Scientist: The target is a DUF2203 domain-containing protein from unclassified Candidatus Eisenbacteria: MKLTLFSIDEANETLARIRPELERLVGTKRAFDRLQRRVDVLSLASAGAGPTNPDAVELKNLLERRRVLGERLKEGVNAVQRSGCVVKDLERGLVDFYSIAGDRLIFLCWQLGEPEVQHWHSLESGFQGRQPLKPTERS

The starting antibody Fv, numbered sequentially along each chain, is: VH: QVQLVQSGAEVKKPGASVKVSCKASGYNFTESYINWVRQAPGQGLEWMGDILVILSETQYDKKFQGRVTMTRDTSISTAYMELSRLRSDDTAVYYCARIDLYKPRNGGLDVWGQGTTVTVSS VL: DIQMTQSPSFLSASVGDRVTITCRASQGIDDDLAWYQQKPEKAPKRLIYAASNLASGVPSRFSGSGSGTEFTLTISSLQPEDFATYYCQQLLDGPLTFGQGTKLEIK

Computed backbone of the complex, before any changes:
Amino acid sequence: MKLTLFSIDEANETLARIRPELERLVGTKRAFDRLQRRVDVLSLASAGAGPTNPDAVELKNLLERRRVLGERLKEGVNAVQRSGCVVKDLERGLVDFYSIAGDRLIFLCWQLGEPEVQHWHSLESGFQGRQPLKPTERS
Amino acid sequence: QVQLVQSGAEVKKPGASVKVSCKASGYNFTESYINWVRQAPGQGLEWMGDILVILSETQYDKKFQGRVTMTRDTSISTAYMELSRLRSDDTAVYYCARIDLYKPRNGGLDVWGQGTTVTVSS
Amino acid sequence: DIQMTQSPSFLSASVGDRVTITCRASQGIDDDLAWYQQKPEKAPKRLIYAASNLASGVPSRFSGSGSGTEFTLTISSLQPEDFATYYCQQLLDGPLTFGQGTKLEIK
């Protein structure tokens, strides 16, 4: 597991390659969350029911579908992170790239919907502490 | 222009320790791993471990775990490898080598030091 | 640990020959493989990275190919200065193991 540093240009090049998969992952995450809510309802409705109860049968089917979506999410996140970036928030499509400022390790920060990398933050501060890149940093 | 320069040859007795230095120049030292690789006379290359310079995080081959310590001093752009409880079969040339943290991803050991001969004899 | 096996261990060839050296990983390593050349009493020099990319300053007669578990280094027209020992190294997961080496002799 090797650390990879990104320049702003390298991060933007990587984003161009991974953006379609990241968009699919966000959609899959939304489907997973919708399915999870249905599972929660049926779990309550079928509590104590036998295996032939219609609600229990549907719950079993939903659990299998959730398992499949969960595997797709895991595989997709792994595929995106093989490019060297870190998926921080799959609901928002938030991705961080390791970079360096002087002798300090930082994150270049990007959120799905932004045209390119325009912000950074310290390893400690996360999205809430992100700051715009200076004009010289954007080159 | 990127260069790794190692300390000079060492002659040691069994049971002693050796500390080899590796001074980096021509690039930002914190933007690398420093790897340590040894080569016994007439033998192949043997990876010993590395250090992620920016974080001082190490990994060692289990063969050396407990006997090797890899450190660095960023103020003088220098990495160190110390091997303790030396045996005659530790006689080898010890190399430091860089993995650049930037592209190309998985680029391997792109810059090598000149090597440091360590001879362990009774 | 990932084991790297090179073949042949020893190779004798003439100037102008096409030479192929192979390296096999004990498990899949994608393209996380580098090739090195080492001349007697010198430090190794990187030839190829990421299985197939030629390092800067390396003559174009050198090429690499492969992915997964099987990789090759090819010298298209052997030159006298290519007398050396060649090593592959996997870079997927620590320990970052080397192959045992291939010693190339020029007739």

Colleague: Every structure and outcome here is a model's prediction rather than a measurement.

Scientist: Is heavy-chain p.Glu31Ser/p.Leu101Tyr better than the start, worse, or a tie?

Colleague: Worse, by prediction. Originally, both residues rest against target Leu5, and Leu101 also touches target Leu3 and forms a backbone hydrogen bond with Leu5. The variant has no reliable pose, so neither substitution can be singled out.

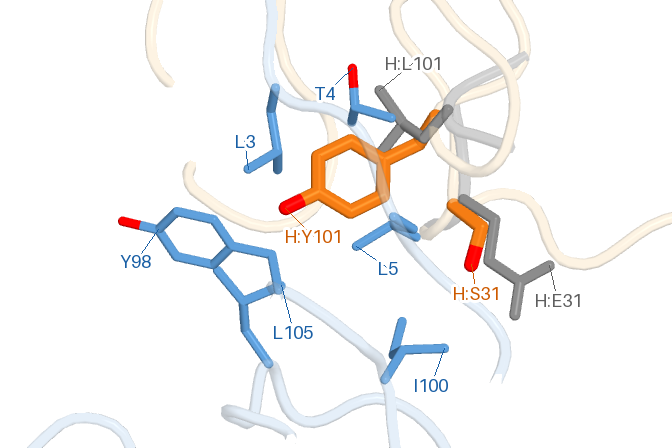
Heavy-chain p.Glu31Ser/p.Leu101Tyr is overlaid on the earlier pose, with old side chains gray, new ones orange, and target residues including Leu3 and Leu5 blue. Only one of the repeated predictions is pictured each time, with dashes for its possible hydrogen bonds; some don't hold up in repeat predictions, and the text doesn't count them.

Scientist: Which binds more tightly, heavy-chain p.Glu31Tyr/p.Leu101Tyr or the start?

Colleague: The start is predicted to. The same contacts with target Leu3 and Leu5 are at stake, and the new placement is again uncertain. Both variants share Tyr101, suggesting that its ring fits poorly, though neither isolates it.

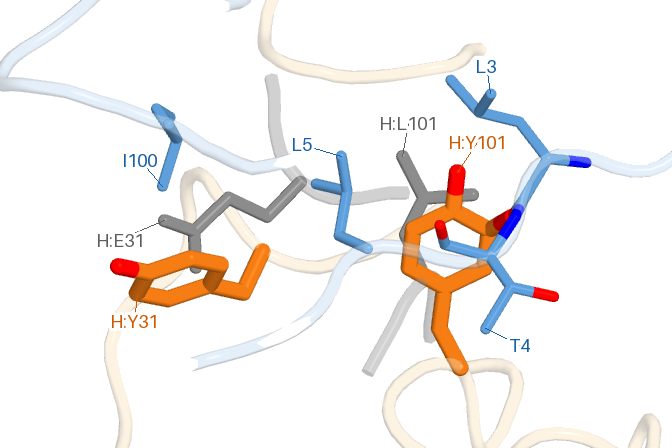
Heavy-chain p.Glu31Tyr/p.Leu101Tyr appears with target Leu3, Thr4, Leu5 and Ile100.

Scientist: True or false: heavy-chain p.Ile54Val/p.Tyr102Leu weakens binding.

Colleague: True, as modelled, so the start remains the running best. Its Ile54 nestles against target Ile100, Asp103 and Leu105, and its Tyr102 against target Leu5 and Phe6. Smaller side chains may cover these patches less well, but there is no dependable pose to check.

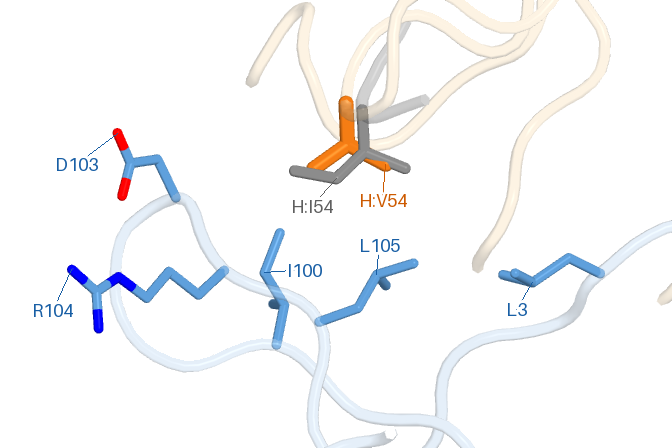
Heavy-chain p.Ile54Val is shown with target Ile100, Asp103 and Leu105.

Scientist: Should I prioritize light-chain p.Asp30Tyr?

Colleague: Yes, predicted binding rises, and this becomes the running best. In CDR-L1, Asp30 has no lasting contact, whereas Tyr30 lies against target Arg82, plausibly because an aromatic ring suits arginine's flat, charged group. Arg82 also gains a salt bridge with light-chain Asp32 and contact with the like-charged heavy-chain Arg105. Heavy-chain Ile54 loses its contact with target Asp103.

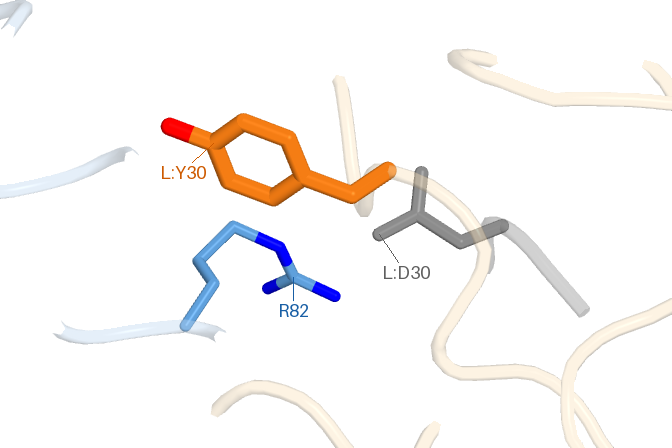
Light-chain p.Asp30Tyr is drawn beside target Arg82.

Scientist: I need something at least as good as the running best. Does light-chain p.Leu92Met qualify?

Colleague: Yes, it is a predicted match, though it isn't carried forward. Leu92 in CDR-L3 only grazes target Met1 and Arg82, and methionine only grazes Met1, so little changes.

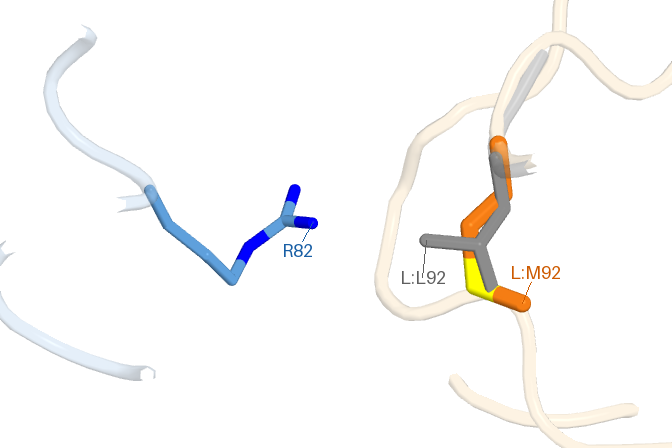
Light-chain p.Leu92Met appears with target Arg82.

Scientist: How would you tag heavy-chain p.Thr30Leu/p.Tyr102Arg: better, worse or tie?

Colleague: Better in the predictions, and both substitutions are kept. In CDR-H1, Thr30 brushes target Ile100, while the larger leucine settles against Ile100 and Asp103. In CDR-H3, Arg102 preserves tyrosine's contact with target Leu5 and adds a salt bridge to Glu10 on a target helix. Either change, or both, could account for the gain.

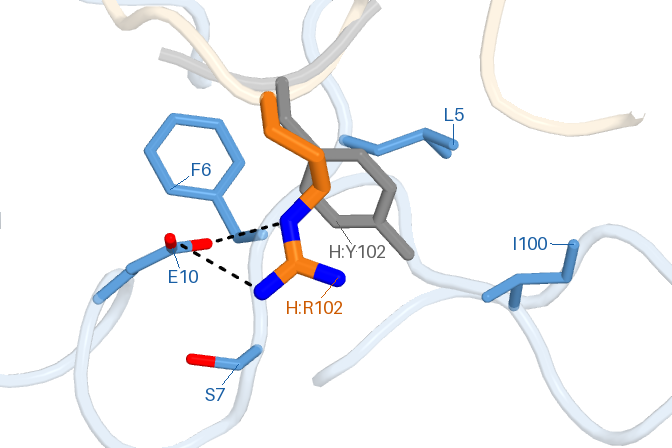
Heavy-chain p.Tyr102Arg is shown with target Leu5, Phe6 and Glu10.

Scientist: Which binds more tightly, heavy-chain p.Asn106His/p.Leu109Met or the running best?

Colleague: Neither; they look equivalent in the model, so the running best stands. Neither original CDR-H3 residue holds a steady contact. His106 merely skims target Lys2 and Arg82, and Met109 remains unengaged.

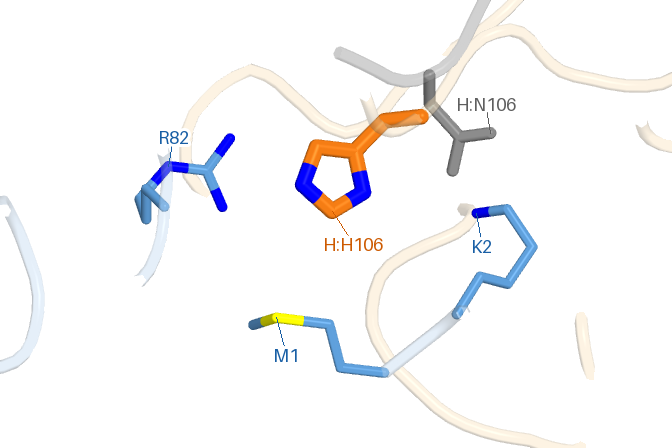
Heavy-chain p.Asn106His appears with target Met1, Lys2 and Arg82.

Scientist: True or false: light-chain p.Asp32Thr/p.Gly94Asp binds less tightly than the running best.

Colleague: False; it is predicted to bind more tightly, and both substitutions carry forward. Thr32 gives up aspartate's salt bridge with target Arg82 and scarcely reaches Met1. Asp94, replacing a glycine with no stable contact, forms a salt bridge with target Lys2.

The heavy-chain contacts shift too. Lys103 gains contact with target Glu10, while Arg105 meets target Thr4 and hydrogen-bonds to the Ser83 backbone. Leu30 and Ile99 part from target Ile100 and Lys2 respectively, and Arg102 loses its salt bridge. Pairing with Lys2 may outweigh the losses, but the substitutions' effects can't be separated.

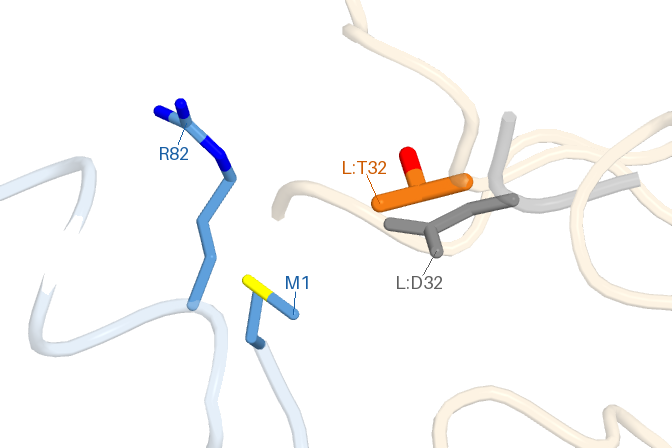
Light-chain p.Asp32Thr is drawn with target Met1 and Arg82.

Scientist: Does light-chain p.Leu92Asp deserve priority?

Colleague: Not particularly; computed binding is about the same, and leucine stays. Leu92 now lies against target Met1 and shares a backbone-to-backbone hydrogen bond with it. Aspartate loses the packing but keeps the bond, suggesting that the side chain matters little here.

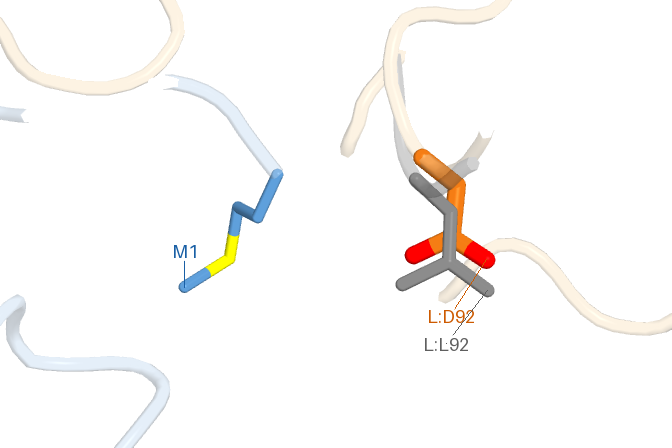
Light-chain p.Leu92Asp appears beside target Met1.

Scientist: Is heavy-chain p.Tyr33Ile at least as good as the running best?

Colleague: No, it is predicted to fall short. Tyr33 in CDR-H1 presses against target Lys2 and Leu3 and hydrogen-bonds to the Leu3 backbone. Isoleucine keeps only the Lys2 contact, probably because it lacks tyrosine's reach and hydroxyl. Heavy-chain Arg102 regains its bridge to target Glu10, which apparently doesn't compensate.

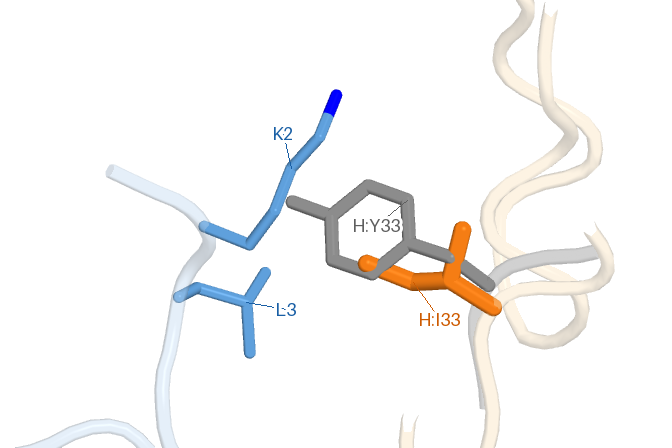
Heavy-chain p.Tyr33Ile is shown with target Lys2 and Leu3.

Scientist: Better, worse or tie for heavy-chain p.Lys103Arg?

Colleague: A predicted tie, so lysine stays. Lys103 in CDR-H3 touches target Glu10 and sits near the like-charged target Arg17. Arginine contacts target Phe6 and Glu10 and forms a salt bridge with the latter. The contacts don't explain why this brings no gain.

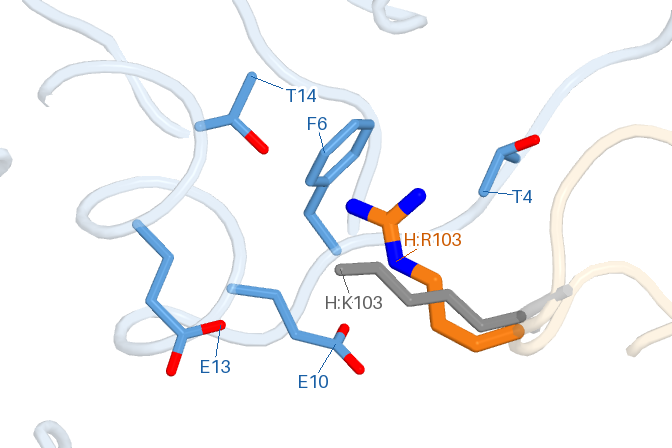
Heavy-chain p.Lys103Arg appears with target Phe6, Glu10 and Glu13.

Scientist: Compare heavy-chain p.Leu101Lys plus light-chain p.Leu92Gln with the running best. Which binds more tightly?

Colleague: The running best, by a large predicted margin. Lys101 loses leucine's packing with target Leu3 and Leu5 and its backbone hydrogen bond, only brushing Thr4 and Leu5. Gln92 likewise loses its bond to target Met1 and hardly touches it. Heavy-chain Arg102, Lys103 and Arg105 shed contacts as well, although Arg105 picks up target Arg82 and heavy-chain Leu30 regains target Ile100.

A charge on a hydrophobic patch seems the likelier cause, since light-chain position 92 tolerates methionine and aspartate, but glutamine may contribute.

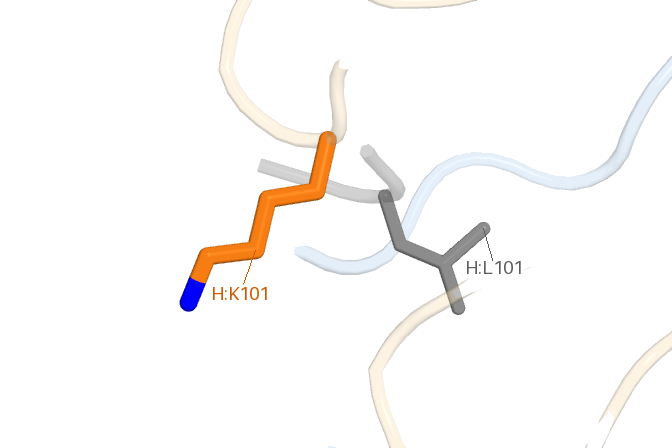
Heavy-chain p.Leu101Lys is shown with the old binder overlaid on the new pose and no target residue drawn.

Scientist: True or false: light-chain p.Tyr30Phe weakens binding.

Colleague: False; predicted binding is roughly equal, and tyrosine is retained. Phenylalanine drops the hydrogen bond to target Arg82 but still rests against it, which implies that the ring matters more than the hydroxyl.

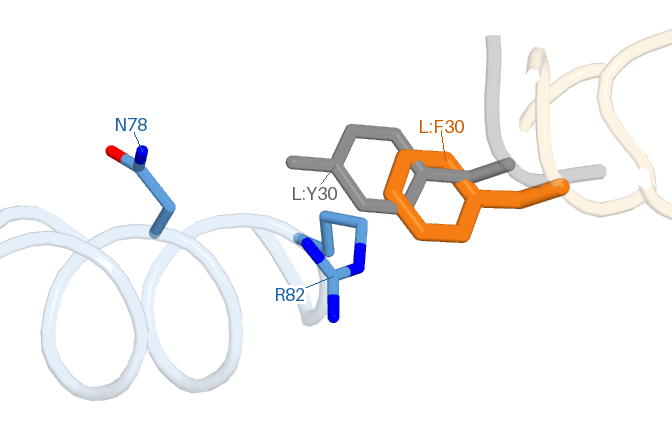
Light-chain p.Tyr30Phe is drawn with target Asn78 and Arg82.

Scientist: Should I prioritize making heavy-chain p.Arg102Ser?

Colleague: No, binding is expected to fall. Arg102 lies along target Leu5, whereas serine only grazes target Glu10, and neighbouring heavy-chain Lys103 loses its own Glu10 contact. Serine is probably too short to cover Leu5 as arginine and tyrosine do.

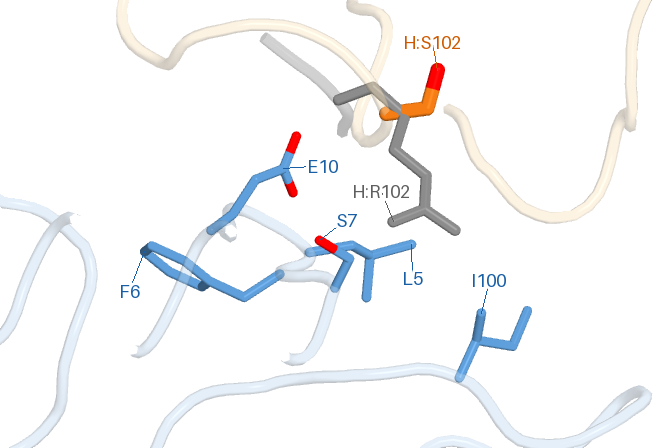
Heavy-chain p.Arg102Ser appears with target Leu5, Phe6 and Glu10.

Scientist: Which design is best overall?

Colleague: The one combining heavy-chain p.Thr30Leu/p.Tyr102Arg with light-chain p.Asp30Tyr/p.Asp32Thr/p.Gly94Asp. It is predicted to bind far better than the start, with a confidently modelled interface: VH: QVQLVQSGAEVKKPGASVKVSCKASGYNFLESYINWVRQAPGQGLEWMGDILVILSETQYDKKFQGRVTMTRDTSISTAYMELSRLRSDDTAVYYCARIDLRKPRNGGLDVWGQGTTVTVSS VL: DIQMTQSPSFLSASVGDRVTITCRASQGIYDTLAWYQQKPEKAPKRLIYAASNLASGVPSRFSGSGSGTEFTLTISSLQPEDFATYYCQQLLDDPLTFGQGTKLEIK

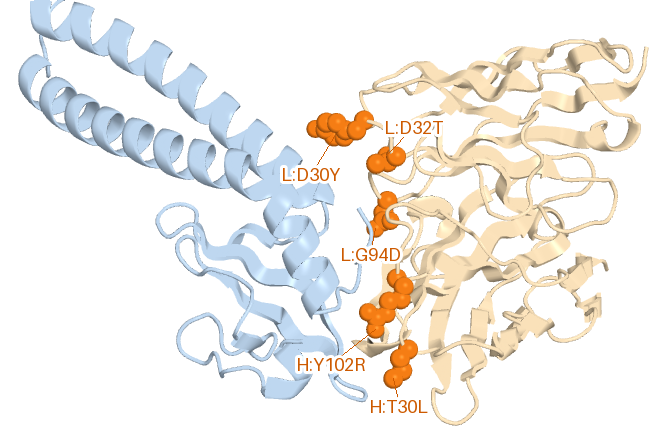
The final complex shows the target in pale blue, the binder in pale orange, and side chains that differ from the start as orange spheres.

Scientist: What does this target want from a binder?

Colleague: The predictions favor a close grip on the target's N-terminal loop, Met1 to Leu5. Heavy-chain Tyr33, hydrophobic heavy-chain Leu101 and light-chain residue 92 hydrogen-bond to its backbone, while a long side chain at heavy-chain 102 covers Leu5. Two acids, heavy-chain Asp50 and light-chain Asp94, pair with target Lys2.

Beyond that loop, they favor an aromatic ring at light-chain 30 against target Arg82, and hydrophobic side chains at heavy-chain 30, 54 and 55 against the target stretch from Ile100 to Leu105. They argue against shortening heavy-chain 33 or 102 and, less certainly because those substitutions come in pairs, against valine at heavy-chain 54 and tyrosine or lysine at heavy-chain 101.